# Substitutions at a nanobody interface with an Empedobacter ACT domain protein

Target sequence: METIHLTVENQVGALERIITVFTRNRININHLEVVQQQNNLANVEITYHPTHLTKDKLVLQFYRIIEIKHINSNKL

Starting nanobody (VHH): QLQLVESGGGLVQAGGSMRLSCAASGTIINAIMGWHRQAPGKQRELVAKIYRADPVYDDSVKGRFTISRDNTKNTVYLQMNSLKVEDTAVYYCAALELRGGLKEYWGQGTQVTVSS

Predicted starting complex, target first:
Amino acid sequence: METIHLTVENQVGALERIITVFTRNRININHLEVVQQQNNLANVEITYHPTHLTKDKLVLQFYRIIEIKHINSNKL
Amino acid sequence: QLQLVESGGGLVQAGGSMRLSCAASGTIINAIMGWHRQAPGKQRELVAKIYRADPVYDDSVKGRFTISRDNTKNTVYLQMNSLKVEDTAVYYCAALELRGGLKEYWGQGTQVTVSS
């Protein structure tokens, strides 16, 4: 299992665009959590089954989603 | 460990221009490099980011700010034109290293003050 953490501006369709990245790459999501924060932001946590697509390449597919304001490191 | 050092900040009149630099202690070729800012009493916000030659801007700075990088000097720049008082903030350089587990690095920041 791999986990990615995103800080996302809460706009209509933002979560759908994020989930579409997983669908487009045929990646099953095991857990999805969205926690609203102040200033129209949400923390999005996604746990998924890893594939041939490495986490760095997955992160690059988020790169142009303007609602994603931060991609948080899960490294120690 | 990657170290980031910002420079170029200071005082500038509204409508003026300023260029920020961020020197990295190692290669930045495999990193998403970015500039963030934090105004007093506000949360830190993304200003611009760049991966290789592909920049992305926050709407508040489009057309006024330009992010660029020089991989041979391991340096990232932010050219800021048509500055407004609301651009006043501490500007931070950030790196998201894509190899080695998405490790994130931050500089200590440089103050930009825009006076009317």
């Amino acid at each position: 299992m791999e986990t990615i953490h995103l800080t996302v501006e809460n706009q209509v369709g933002a979560l759908e665009r994020i989930i579409t990245v997983f669908t487009r790459n045929r990646i099953n999501i095991n857990h999805l959590e969205v926690v609203q924060q102040q200033n129209n932001l949400a923390n999005v946590e996604i746990t998924y089954h890893p594939t041939h697509l490495t986490k760095d390449k997955l992160v690059l597919q988020f790169y142009r989603i303007i609602e994603i304001k931060h991609i948080n490191s899960n490294k120690l | 460990q990657l170290q980031l050092v910002e420079s170029g900040g200071g005082l500038v009149q509204a409508g003026g221009s300023m260029r920020l630099s961020c020197a990295a202690s190692g290669t930045i070729i495999n990193a998403i490099m970015g500039w963030h800012r934090q105004a007093p009493g506000k949360q830190r916000e993304l200003v611009a980011k760049i991966y290789r030659a592909d920049p992305v801007y926050d709407d508040s700075v489009k057309g006024r700010f330009t992010i660029s990088r020089d991989n041979t000097k391991n340096t990232v720049y932010l050219q800021m034109n048509s500055l407004k008082v609301e651009d006043t903030a501490v500007y931070y350089c950030a790196a998201l290293e894509l190899r080695g587990g998405l490790k994130e690095y931050w500089g200590q920041g440089t103050q930009v003050t825009v006076s009317s």

The target was an acetolactate synthase small subunit-like ACT domain-containing protein from Empedobacter, or possibly one domain of it. The site ran along a target helix bearing K55, V59, L60 and Y63, through a loop containing R64, and along the strand from K69 to N72, ending near S73. The nanobody's CDR2 gathered around target Y63, while CDR3 reached both the helix and the strand. Numbering is sequential along each chain and follows no antibody scheme.

All structures and outcomes here are a model's predictions, plausible but untested by experiment. Each variant was made from the best design so far, called the baseline.

## 1. D54G and L102A

In silico, the affinity of the D54G, L102A variant fell far below that of the starting design. Binder D54 had formed a salt bridge with target R64, and L102 had rested against target K55 and V59. The variant could not be placed reliably on the target. Trimming both side chains probably weakened both loops' grip, though their shares could not be separated.

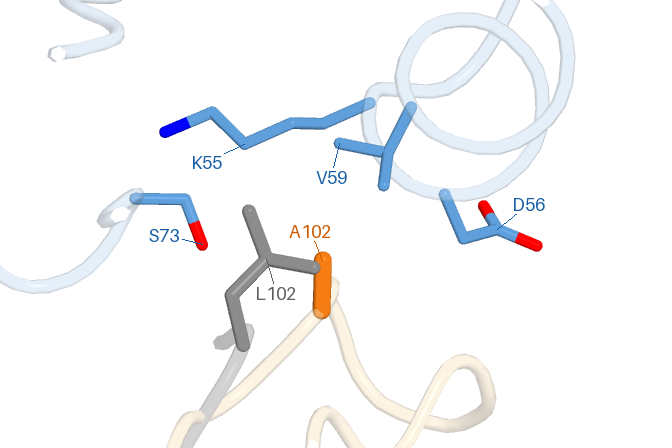
L102A beside target K55, D56, V59 and S73, with the old side chain gray, the new one orange and target residues blue. Dashes in these pictures mark polar contacts in a single prediction; the text goes by what most predictions agree on, which may be fewer bonds.

## 2. K49L and V56L

The change was K49L with V56L, and the predicted effect was a much looser hold. Both original side chains had leaned on target Y63, and the lysine had also hydrogen-bonded to its backbone. Leucine cannot supply that bond, which may be why no dependable binding mode emerged.

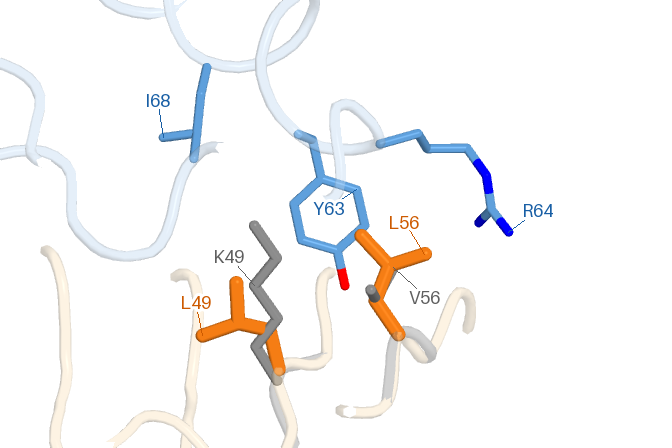
V56L and K49L laid onto the earlier design's pose, near target Y63, R64 and I68.

## 3. D54G and E104Q

Judged against the baseline, the modelled hold of the D54G, E104Q variant was far looser, and its placement was uncertain. Glycine again removed the carboxylate facing target R64. Glutamine neutralized a side chain that had touched and hydrogen-bonded to target H70. Either loss could have mattered.

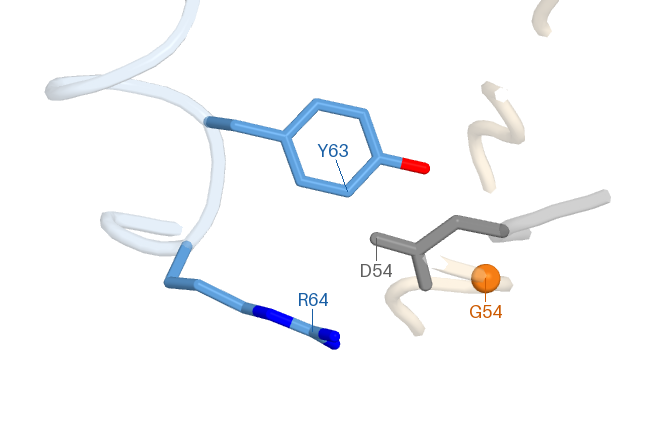
D54G with target Y63 and R64.

## 4. L98Y

The computed affinity of the L98Y variant declined sharply. Binder L98 had made a nonpolar contact with target L60, and with tyrosine there the model found no convincing complex. The likely reading is that a large ring with a polar tip fitted poorly against this part of the helix.

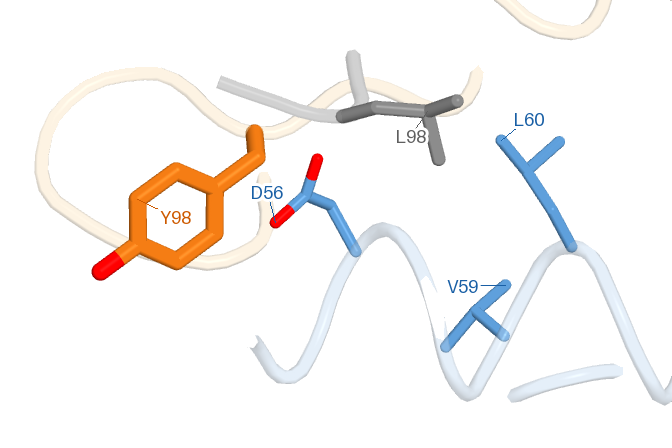
L98Y superimposed on the earlier design's pose, with target D56, V59 and L60.

## 5. D54S and V56L

With D54S and V56L, the predicted hold was neither tighter nor looser, so the starting design remained the baseline. Binder S54 kept the backbone hydrogen bond to target Y63 and replaced the salt bridge to target R64 with a hydrogen bond. Binder L56 reached target R64 as well as Y63, and framework L46 met target K69. The extra packing may have offset the lost charge. This tolerance of leucine also pointed to K49L as the likelier problem in variant 2.

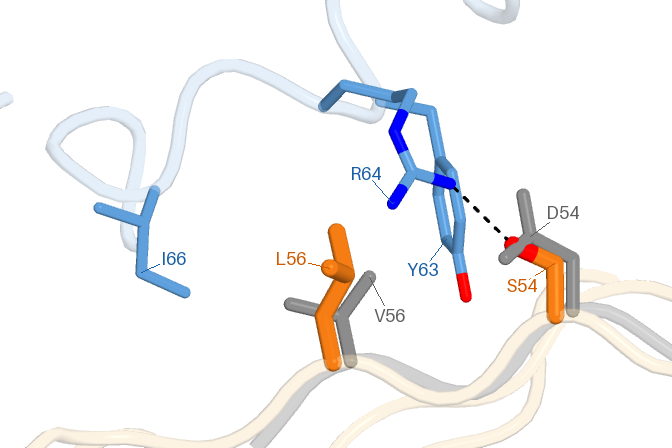
D54S and V56L beside target Y63, R64 and I66.

## 6. V56M

Against the baseline, the V56M variant's predicted hold was firmer, and the substitution was carried forward. Valine had touched only target Y63, whereas methionine extended to target R64 and I66. Its long, flexible side chain apparently covered enough extra surface to outweigh the loss of a backbone hydrogen bond from binder I50 to target Y63.

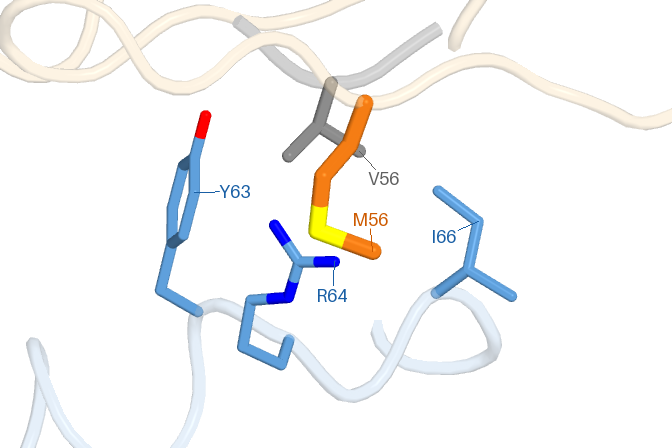
V56M with target Y63, R64 and I66.

## 7. A53G and M56V

In silico, A53G with M56V lowered affinity relative to the new baseline. Binder position 53 made no persistent target contact as either residue, while the return to valine gave up target R64 and I66. That reversal offered the simplest explanation, although glycine might also have loosened the loop.

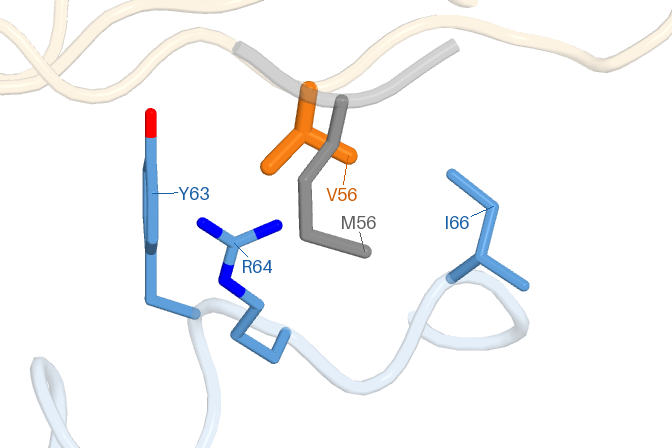
M56V with target Y63, R64 and I66.

## 8. L96V and E104D

The change was L96V with E104D, and the predicted effect was a tighter hold. Both joined the baseline. Binder D104 kept the hydrogen bond to target H70 and added bonds to target N72 and N74, while position 96 only grazed the target before and after. Binder L102 now lay against target N72 and S73, pairing backbone to backbone with the latter.

The shorter side chains may have let CDR3 settle closer to the strand, though neither was tested alone. In exchange, binder Q43 lost its hydrogen bond to target N39, K49 its backbone hydrogen bond to target Y63, and M56 its contact with target I66.

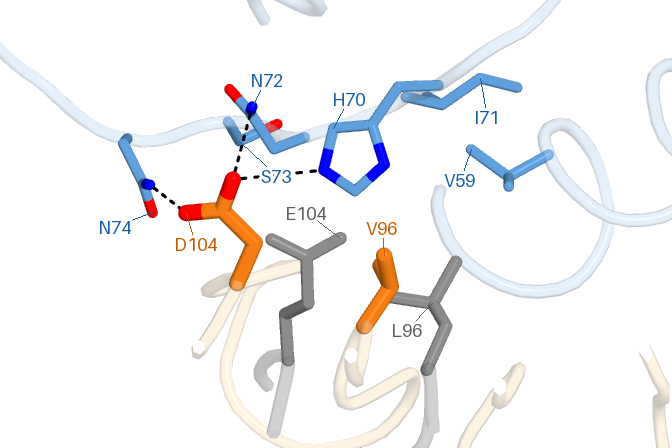
E104D and L96V among target V59, H70, I71, N72, S73 and N74.

## 9. K103L and D104S

Compared with the baseline, the K103L, D104S variant's modelled hold was looser. Binder position 103 merely brushed target N74 in either form. Serine still bonded to target N74 but lost the hydrogen bonds to H70 and N72, and binder L102 no longer packed against target S73. A short, neutral hydroxyl probably replaced the carboxylate only in part.

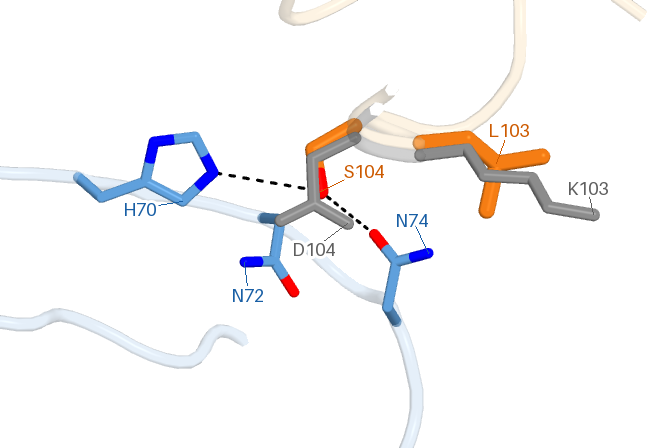
D104S and K103L near target H70, N72 and N74.

## 10. Y57M and L102T

Computed affinity improved with Y57M and L102T, and this variant became the baseline. Binder Y57 had skimmed target I66, and methionine made no lasting contact. Binder T102 stayed against target K55 and V59 but let go of N72 and S73.

Those local changes did not explain the gain. Elsewhere, however, binder H36 met target H70, V96 met target I71, and L98 met target V59, although D104 lost its hydrogen bond to target N72. The pair may have allowed the nanobody to seat more snugly across helix and strand.

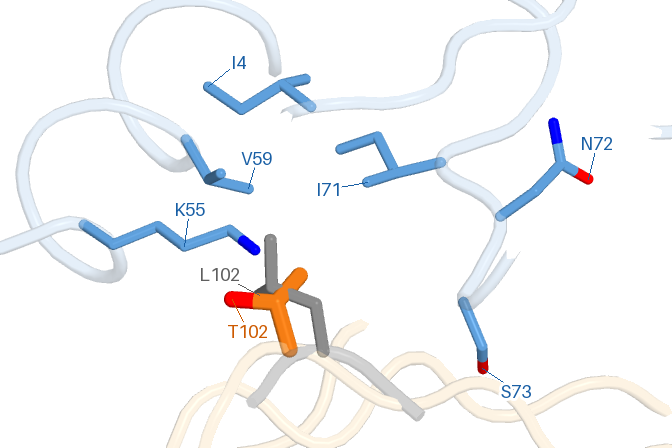
L102T with target I4, K55, V59, I71, N72 and S73.

## 11. K103A and D104S

Substituting K103A and D104S loosened the predicted hold. In this baseline, binder D104 hydrogen-bonded to target H70 and S73. Serine kept the bonds to S73 but lost H70, and the salt bridge between binder D58 and target K69 also disappeared. Position 103 remained peripheral, so the missing carboxylate was again the likelier cause.

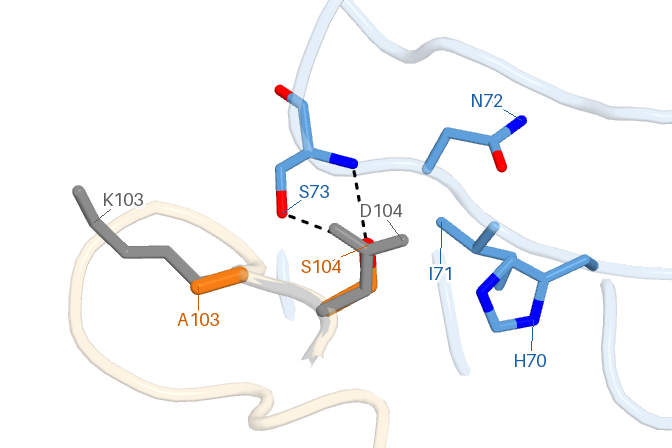
D104S and K103A beside target H70, I71, N72 and S73.

## 12. Y51K

Judged against the baseline, the Y51K variant's expected hold was far looser. Binder Y51 had lain across target L60 and Y63, with a backbone hydrogen bond to the latter, and the variant had no well-defined binding mode. Lysine presumably could not replace the ring's broad surface, and it would have brought a charge to a largely nonpolar patch.

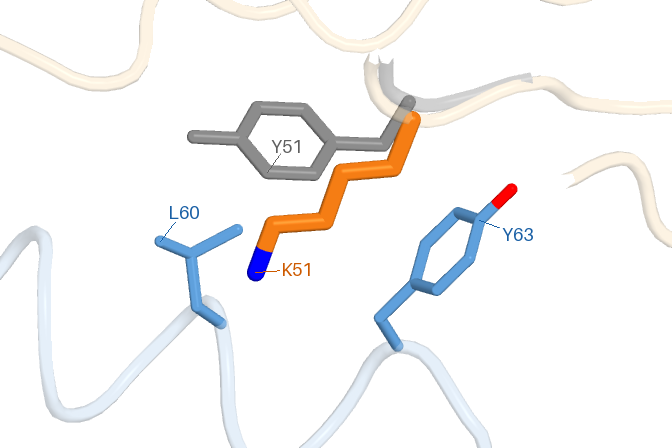
Y51K laid onto the earlier design's pose, with target L60 and Y63.

## 13. M56V and K103H

In silico, the M56V, K103H variant's affinity dropped steeply. Valine still touched target Y63 and R64, and histidine, like lysine, only grazed target S73. Binder T102 lost target V59 and D104 lost a backbone hydrogen bond to target S73, while I32 gained target L60. These shifts suggested a disturbed CDR3 but hardly accounted for so large a decline.

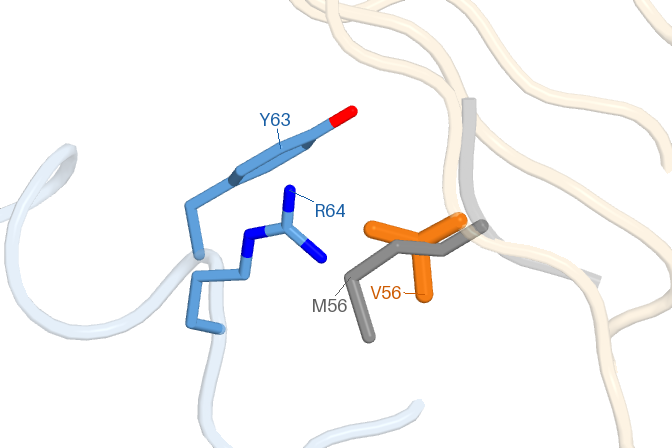
M56V beside target Y63 and R64.

## 14. K49S and I50F

The change was K49S with I50F, and the modelled hold became much looser, with no trustworthy placement. Serine was probably too short to reproduce the lysine's packing on target Y63 or its bond to that residue's backbone. Binder I50 had scarcely reached the target, but a bulky phenylalanine there could have distorted CDR2.

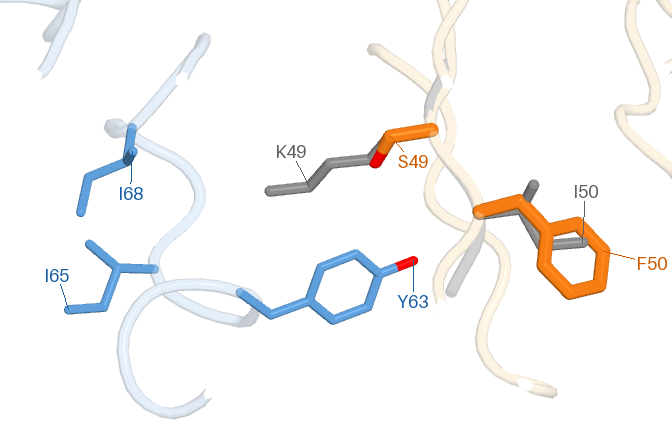
K49S and I50F overlaid on the earlier design's pose, near target Y63, I65 and I68.

## 15. P55F and T102Q

Relative to the baseline, the P55F, T102Q variant's predicted hold was far weaker, and its position on the target was unresolved. Binder P55 had only brushed target Y63 and R64, but its rigid ring may have positioned the neighbouring D54 and M56. Glutamine, longer and more polar than threonine, may also have sat badly against target K55 and V59.

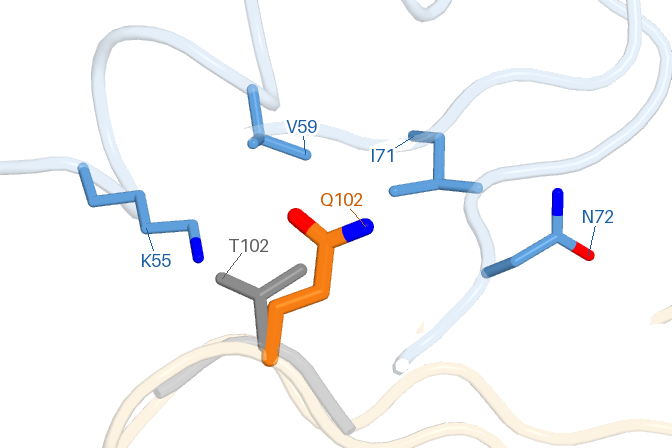
T102Q laid onto the earlier design's pose, with target K55, V59, I71 and N72.

## 16. M56K and D104E

Computed affinity declined greatly with M56K and D104E, and no reliable complex emerged. Lysine would have put a positive charge where methionine had packed against target R64, inviting repulsion. Glutamate had served at binder position 104 in earlier baselines, which made lysine the stronger suspect, though the longer acid may no longer have fitted.

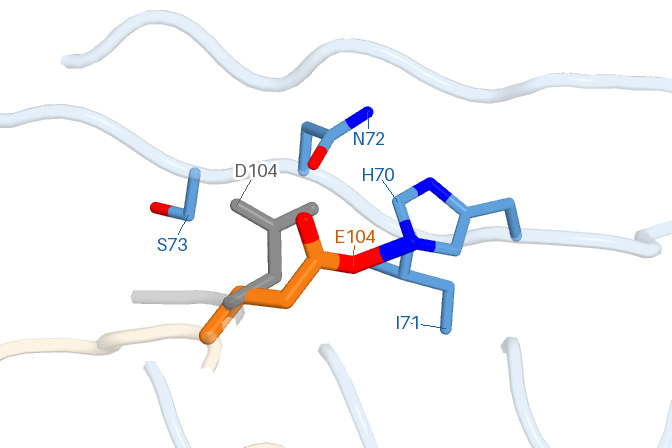
D104E with target H70, I71, N72 and S73.

## 17. D54G and M56I

With D54G and M56I, the predicted hold was much looser. Isoleucine preserved the contacts with target Y63 and R64, and binder K49 gained a hydrogen bond to the backbone of target I68. Glycine kept its backbone bond to target Y63 but lost the packing there and the salt bridge to R64. That loss seemed the likelier cause, since every variant carrying D54G had fared badly.

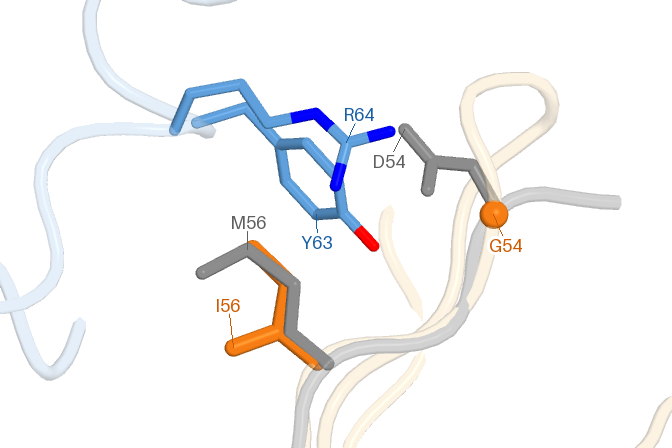
M56I and D54G beside target Y63 and R64.

## 18. D104L

Judged against the baseline, the D104L variant's modelled hold was far looser, and it could not be placed with confidence. Leucine resembles aspartate in shape, but its side chain cannot hydrogen-bond to target H70 or S73. Made alone, this substitution gave the clearest indication that the position called for polar chemistry.

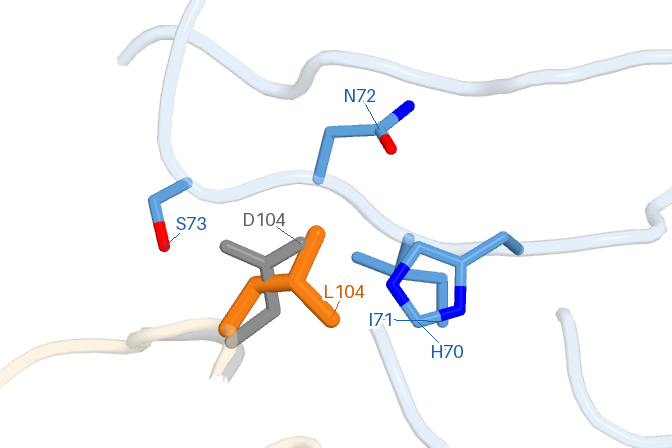
D104L superimposed on the earlier design's pose, with target H70, I71, N72 and S73.

## The best design and what the predictions favor

The best design was variant 10, which carried V56M, Y57M, L96V, L102T and E104D and was predicted to bind far better than the starting nanobody.

Final sequence: QLQLVESGGGLVQAGGSMRLSCAASGTIINAIMGWHRQAPGKQRELVAKIYRADPMMDDSVKGRFTISRDNTKNTVYLQMNSLKVEDTAVYYCAAVELRGGTKDYWGQGTQVTVSS

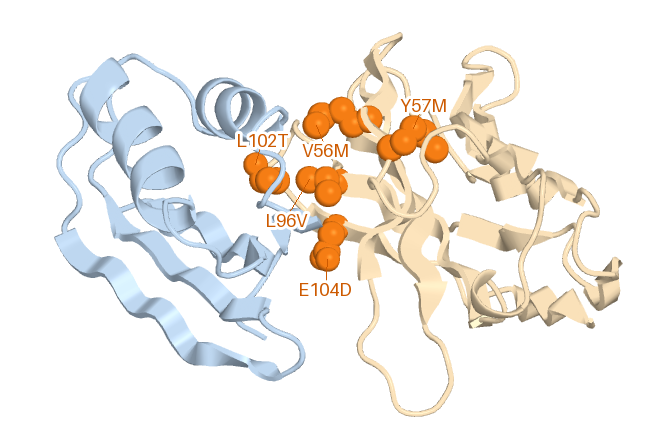
The whole final complex, with the target pale blue, the binder pale orange and the side chains that differ from the start as orange spheres.

The predictions favor a binder that surrounds target Y63 and R64 with an aromatic ring at position 51, a lysine at 49 that reaches the target backbone, and a flexible nonpolar side chain at 56, preferably methionine. At 54 they favor a polar partner for target R64: aspartate, though serine was tolerated alongside V56L. Binder I32 on target Y63 and D58 on target K69 support this region but were never varied.

In CDR3, they favor leucine at 98 against target V59 and L60, and aspartate at 104 bonding to target H70 and S73, accompanied by compact valine at 96 and threonine at 102. The substitutions at 96, 102 and 104 each arrived with a partner, so their individual benefits remain uncertain.

The clearest things to avoid are lysine at binder position 51, tyrosine at 98 and leucine at 104. Paired substitutions also argue, less directly, against glycine at 54, a positive charge at 56, serine at 104 and the loss of K49.